# Editing a minibinder against an AraC-type domain

The target is a bacterial AraC-type arabinose-binding/dimerisation domain-containing protein.

Target sequence: MIRCVRIWTAKDGNSQFEEGAIDLPKGERGDILGDKIVSSSISFRETRSGGTFAPHDAPTRQFVITLSGTLEFKTAKNETFIIRPGDILLAEDTTGTGHSWRLVDDQPWRRAYVILAPNVAASFRKADH

Starting binder: NNKERNEMELEFIKEMFEQFLDFMQLRYQLMLQEGASDEDFAAFMKEFEKRSAKYMREMAALQ

Computed backbone of the complex, before any changes:
Amino acid sequence: MIRCVRIWTAKDGNSQFEEGAIDLPKGERGDILGDKIVSSSISFRETRSGGTFAPHDAPTRQFVITLSGTLEFKTAKNETFIIRPGDILLAEDTTGTGHSWRLVDDQPWRRAYVILAPNVAASFRKADH
Amino acid sequence: NNKERNEMELEFIKEMFEQFLDFMQLRYQLMLQEGASDEDFAAFMKEFEKRSAKYMREMAALQ
Repeated sequence: MIRCVRIWTAKDGNSQFEEGAIDLPKGERGDILGDKIVSSSISFRETRSGGTFAPHDAPTRQFVITLSGTLEFKTAKNETFIIRPGDILLAEDTTGTGHSWRLVDDQPWRRAYVILAPNVAASFRKADH
Repeated sequence: NNKERNEMELEFIKEMFEQFLDFMQLRYQLMLQEGASDEDFAAFMKEFEKRSAKYMREMAALQ
């Protein structure tokens, strides 16, 4: 399973999030496959250990694929989730009060940003309900 | 220190602004290609101006 947390702007203007996974509905022996997702760009960034960032909204719908570091993300309602290496954040809170983050281990945050093309499905599957 | 933290924040905000600008440019090209209405272009320009101004204010506050 590829863990994915989806964060979006709720009706009240505050970010909300839900636990899930990247949807991998297709299967062959040894492999589990998802649908192709059209993106416009990929970029990489590193932030030194001890990094934090104040609340902000996402610039675009994007995947943030964490390669190194453990982060706590926080919403304006003080709700939090942890992102670890191998986790994906699907950031869709492009308006409103947004989210903040901080590194909570001694590693740098190394990650990829994958910008979704306009109006594409992100292949997110909500955790059991 | 505060100066070093502000420089790190400024670089991150610049990256977010670049992601926003690149995405908005792609949206604009697709709107032209699809024959979007005058109303759609007006709404796009309002969003672009509002969000660009927000990024510019945030960057100015850290300089």

Every structure and binding outcome here comes from computation rather than measurement.

Round 1. With the starting binder as the baseline, the edits are E15D, Q29E and M59I. Binder Glu15 grazes target Ser43 and Arg45; the other two make no lasting contact. Predicted affinity is essentially unchanged, and the baseline stays. Asp15 forms a salt bridge with Arg45, perhaps offset by binder Gln19 leaving target Ile115.

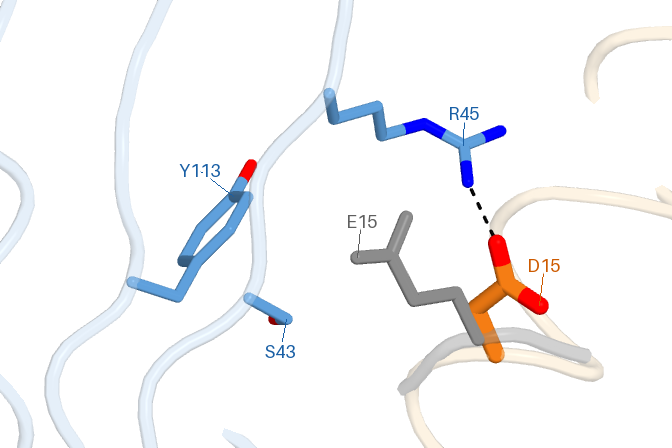
E15D near target Ser43, Arg45 and Tyr113, with the old side chain gray, the new one orange and target residues blue. Only one of the repeated predictions is pictured each time, with dashes for its possible hydrogen bonds; the description keeps to bonds found in a majority of the models.

Round 2. Next come E9Y, F20I, R51V and Y55F. Binder Glu9 rests on target Phe53, Phe20 and Tyr55 brush target Pro59, and Arg51 hydrogen-bonds to the target backbone at Ala58, Pro59 and Thr94. Predicted affinity falls sharply. The variant cannot be placed reliably. Valine cannot make arginine's side-chain hydrogen bonds, which may be part of the problem.

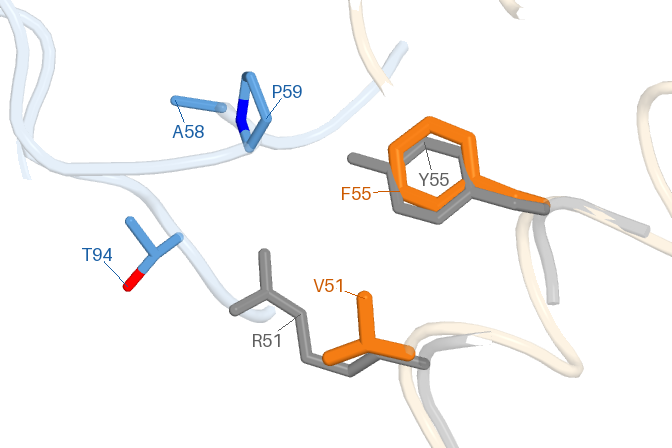
R51V and Y55F, overlaid on the baseline pose, near target Ala58, Pro59 and Thr94.

Round 3. Now take F12W, E15Y and M16Q. Binder Phe12 lies against target Arg45, Phe53 and Trp101, Glu15 skims target Ser43 and Arg45, and Met16 meets target Phe53, His56 and Pro59. The set is computed to be strongly unfavorable. Tyr15 bonds to Ser43, but Trp12 loses Trp101 and Gln16 keeps only Pro59. Binder Ile13 and Gln19 also lose contacts, suggesting that the larger rings unseat the first helix.

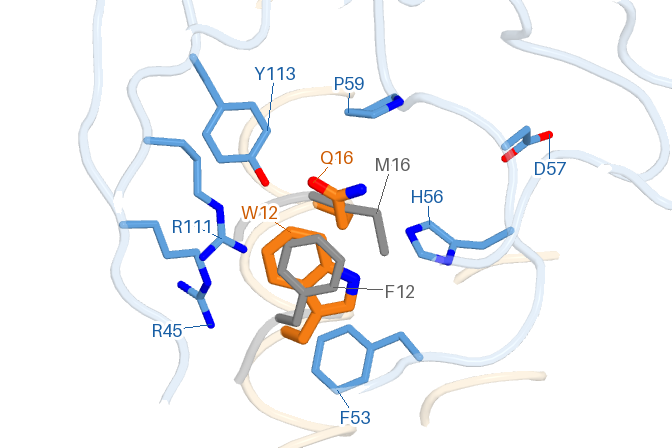
F12W and M16Q among target Arg45, Phe53, His56, Pro59 and Tyr113.

Round 4. E15F and Q19L come together. Binder Glu15 only grazes target Ser43 and Arg45, while Gln19 sits against target Pro59 and Ile115 and hydrogen-bonds to target Gln62. The pair is predicted to be very harmful. No dependable pose emerges, so there are no new contacts to explain why.

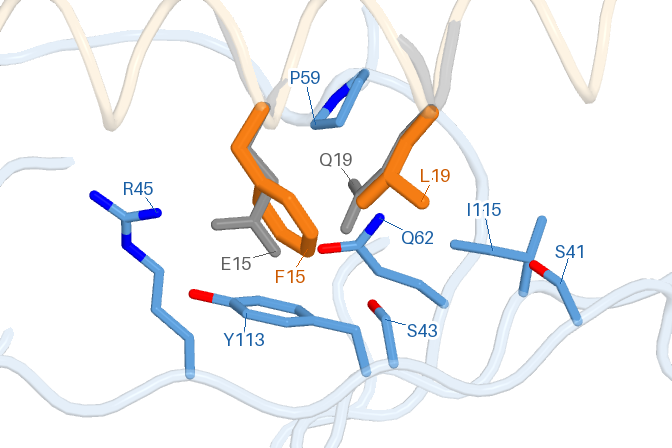
Q19L and E15F, overlaid on the baseline pose, near target Arg45, Pro59, Gln62 and Ile115.

Round 5. The edits are M8S, I13N and Q19V. Binder Met8 brushes target Arg45 and Thr47, Ile13 leans on target Phe53, and Gln19 reaches target Pro59, Gln62 and Ile115. Predicted affinity falls steeply, and the binder's placement becomes uncertain. A polar asparagine may be a poor partner for the Phe53 ring, though that edit is not isolated.

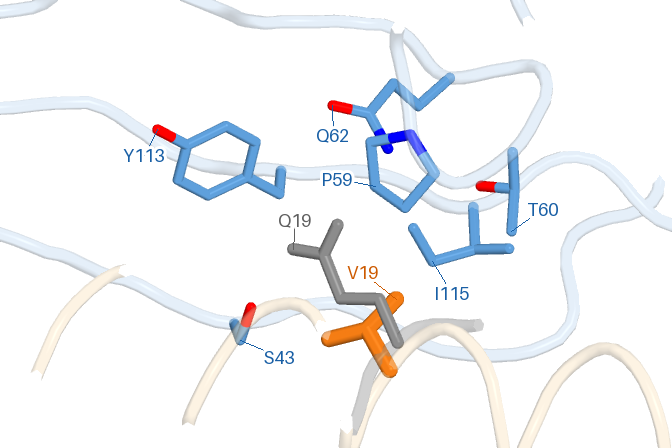
Q19V, overlaid on the baseline pose, near target Pro59, Gln62 and Ile115.

Round 6. Consider F12Q, Q19T and Y55S. Binder Phe12 covers target Arg45, Phe53 and Trp101, Gln19 bonds to target Gln62, and Tyr55 lightly meets target Pro59. This is computed to be highly unfavorable. There is no trustworthy pose to inspect, but losing two rings and shortening residue 19 may remove too much packing.

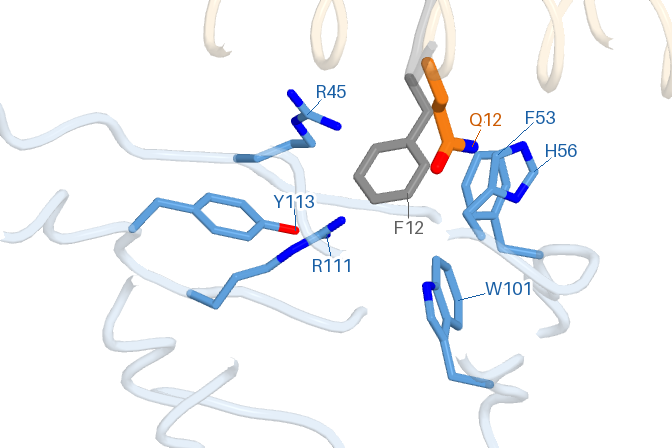
F12Q near target Arg45, Phe53 and Trp101.

Round 7. Here we have F12H, M16F, L26A and K54R. Binder Phe12 and Met16 share target Phe53, Leu26 rests on target Pro118, and Lys54 forms a salt bridge with target Asp57. Predicted affinity falls, so the starting binder remains the baseline. His12 hydrogen-bonds to target Arg45 and Arg54 keeps the bridge, but Phe16 trades target His56 for Tyr113, and Ala26 leaves Pro118. These mixed changes point to no single cause.

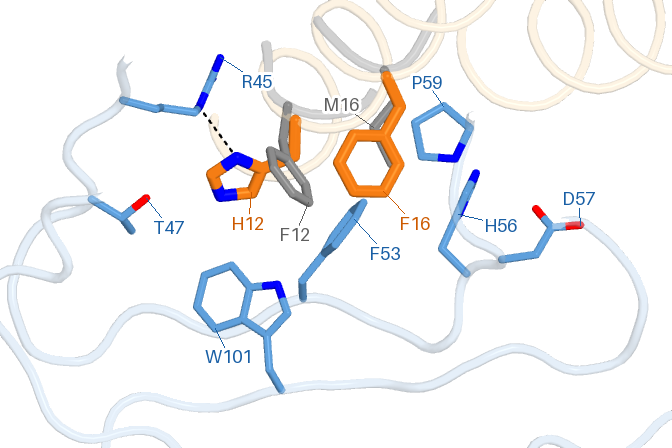
F12H and M16F among target Arg45, Phe53, His56 and Pro59.

Round 8. F12N is paired with E15F. Binder Phe12 contacts target Arg45, Phe53 and Trp101, while Glu15 scarcely reaches target Ser43 and Arg45. Predicted affinity rises, and both edits enter the baseline. Asn12 hydrogen-bonds to Arg45 and the backbone of target Thr52, and Phe15 lies against target Arg45 and Tyr113. Binder Met8 and Glu9 gain contacts on the Phe53 loop, although binder Arg51 loses some backbone bonds. E15F also appeared in round 4, so its ring may fit better beside a small, polar residue 12.

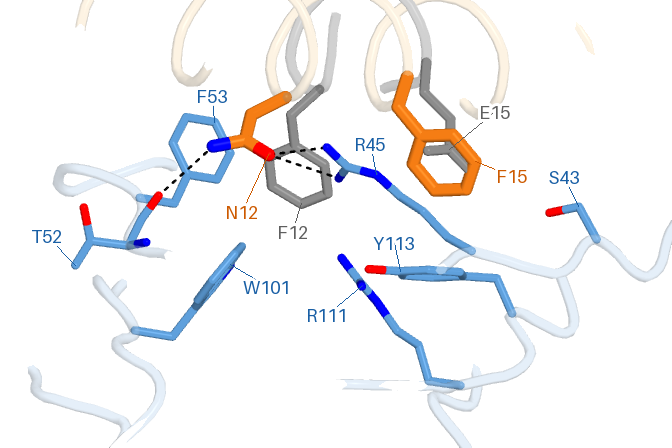
F12N and E15F near target Arg45, Thr52, Phe53 and Tyr113.

Round 9. The edits are E9Q, M16N and Q19L. Binder Glu9 touches target Phe53 and Ala54, Met16 spans target Phe53, His56 and Pro59, and Gln19 bonds to target Gln62. The combination is computed to be favorable and becomes the baseline. Gln9 adds hydrogen bonds to target Thr52, Asn16 keeps only Pro59, and Leu19 sits on target Pro59 and Ile115. Binder Arg51 regains target Ala58. The added bonds may outweigh what is lost. Evidently the Gln62 bond is dispensable here, and Q19L, also part of round 4, is tolerated with these neighbors.

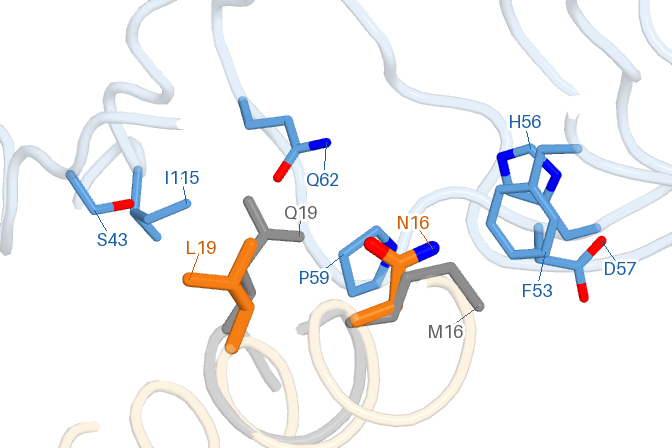
Q19L and M16N near target His56, Pro59, Gln62 and Ile115.

Round 10. Next are N1S, F17L and L30A. Of these binder residues, only Leu30 has a steady partner, target Pro118. The edits are predicted to be harmless but bring no gain, and are not kept. Ala30 loses that contact, which suggests it contributes little.

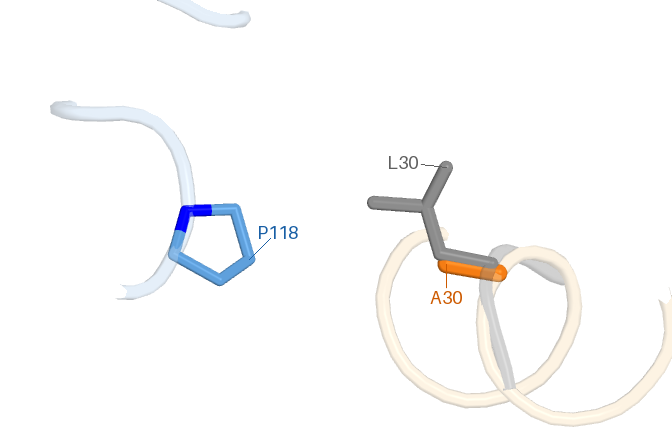
L30A beside target Pro118.

Round 11. Take M8E, I13L and N16D. Binder Met8 lies on target Gly51 and Thr52, Ile13 on target Phe53, and Asn16 on target Pro59. Predicted affinity holds about level, and the baseline stays. Glu8 swaps packing for a hydrogen bond to the Thr52 backbone, while Leu13 and Asp16 keep the same partners, plausibly an even exchange.

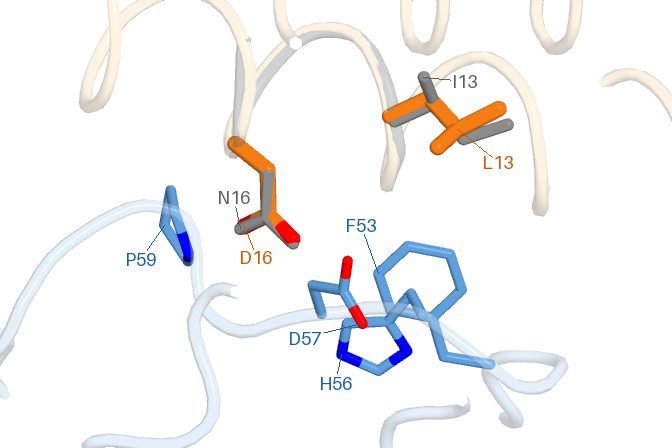
N16D and I13L near target Phe53, His56, Asp57 and Pro59.

Round 12. This round combines N12V, I13V, F15W and K54H. Binder Asn12 bonds to target Arg45 and Thr52, Ile13 touches target Phe53, Phe15 covers target Arg45 and Tyr113, and Lys54 pairs with target Asp57. A large fall in predicted affinity follows, with no reliable pose. Valine cannot reproduce asparagine's hydrogen bonds, and tryptophan may be too bulky, but neither explanation is tested alone.

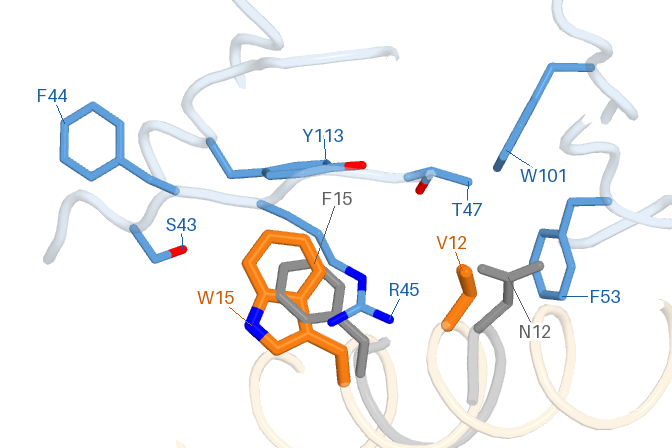
N12V and F15W near target Arg45, Phe53 and Tyr113.

Round 13. Now come I13L, F23G, L26A and L30A. Binder Ile13 meets target Phe53, and Phe23 lies across target Thr60, Ile115 and Pro118. Binder Leu26 grazes that proline and Leu30 rests on it. The set is predicted to be helpful and is carried forward. Leu13 keeps Phe53, Gly23 makes little contact, both alanines sit against Pro118, and binder Phe20 settles onto target Pro59. Glycine usually destabilizes a helix, but removing bulk here may let this one fit closer to the target.

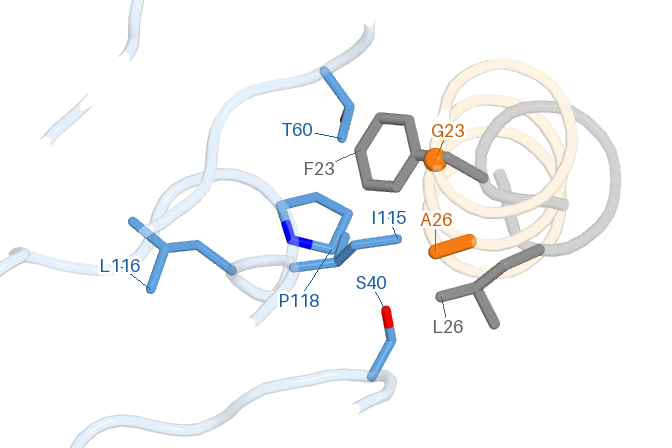
F23G and L26A near target Thr60, Ile115 and Pro118.

Round 14. The edits are F15Y, L19F and R27E. Binder Phe15 rests on target Arg45 and Tyr113, Leu19 on target Pro59, Tyr113 and Ile115, and Arg27 on target Pro118. The result is computed to be unfavorable. Phe19 keeps leucine's partners, but Tyr15 loses Tyr113 and Glu27 hardly reaches Pro118. Crowding between the two rings may contribute.

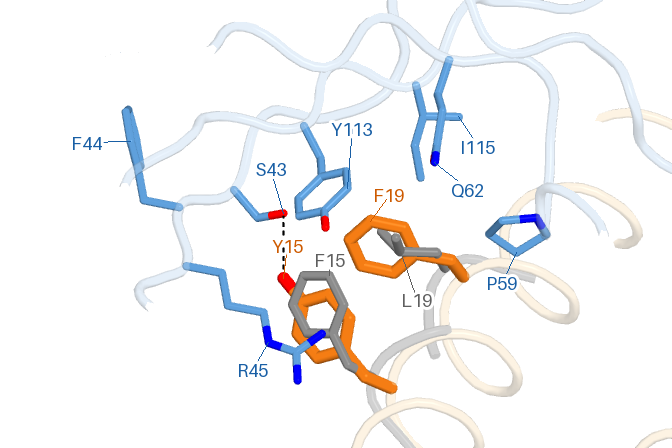
L19F and F15Y near target Arg45, Pro59, Tyr113 and Ile115.

Round 15. From the same baseline come F15Y, L19I, R27Y and A30Q. Binder Phe15 and Leu19 share target Tyr113, while Arg27 and Ala30 share target Pro118. Predicted affinity falls. Tyr15 gains a hydrogen bond to target Ser43 and Gln30 gains one to target Asn119, yet Ile19 loses Tyr113. The new bonds may not repay the cost of shedding water, and isoleucine may fit less well than leucine.

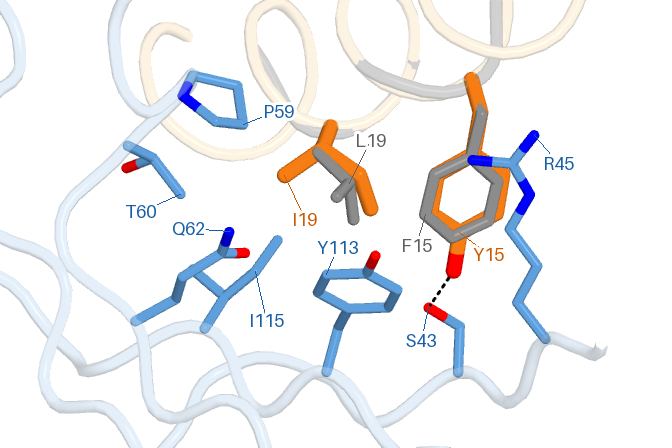
L19I and F15Y near target Ser43, Arg45, Tyr113 and Ile115.

Round 16. F15Y and L19I are joined by R51F and Y55L. In the baseline, Phe15 and Leu19 contact target Tyr113, Arg51 bonds to the backbone of target Ala58 and Pro59, and Tyr55 skims target Asp57 and Pro59. These edits are predicted to be severely harmful. Tyr15 and Ile19 make the same contacts as in round 15, Phe51 merely leans on Pro59, and Leu55 has no lasting partner. The steeper fall may reflect the second helix losing its hydrogen bonds to the target backbone.

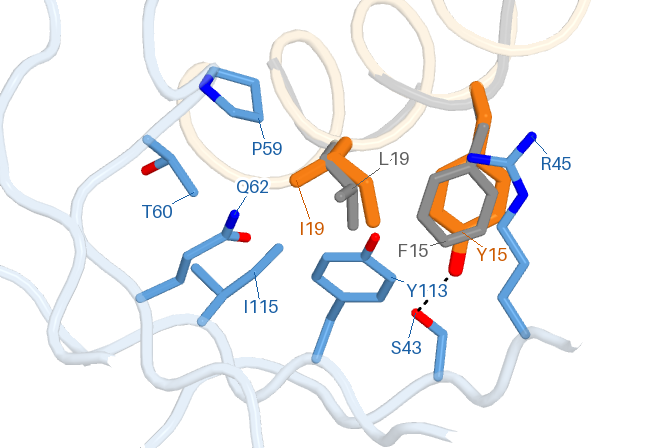
L19I and F15Y among target Ser43, Arg45, Pro59 and Tyr113.

The best design is the one from round 13, which also carries the edits of rounds 8 and 9. Its interface is modelled with confidence, and its predicted affinity is far above that of the starting binder.

Final binder: NNKERNEMQLENLKFNFELFLDGMQARYQAMLQEGASDEDFAAFMKEFEKRSAKYMREMAALQ

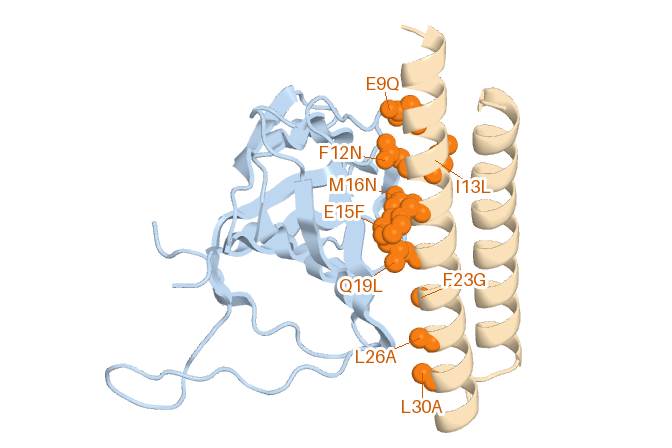
The final complex, with the target pale blue, the binder pale orange and side chains that differ from the start as orange spheres.

So what does this target want? Edits always come in groups here, so preferences at single positions are inferences. At the target's Thr52 to Ala54 loop, the predictions favor hydrogen-bonding amides, binder Gln9 and Asn12, with Asn12 also reaching target Arg45. Leucine or isoleucine at binder position 13 covers target Phe53.

In the middle, they favor hydrophobic packing: binder Phe15 on target Arg45 and Tyr113, Leu19 on target Pro59, Tyr113 and Ile115, and Phe20 on Pro59. A short polar residue suffices at binder position 16. Near target Pro118, they favor small residues at binder positions 23, 26 and 30, with Arg27 retained. On the second helix, they favor keeping Arg51 to bond to the target backbone.

The predictions argue against combinations that put tyrosine or tryptophan at binder position 15, put a beta-branched residue or phenylalanine at 19, or replace Arg51. Extra bulk or an extra hydrogen bond is no guarantee of higher predicted affinity.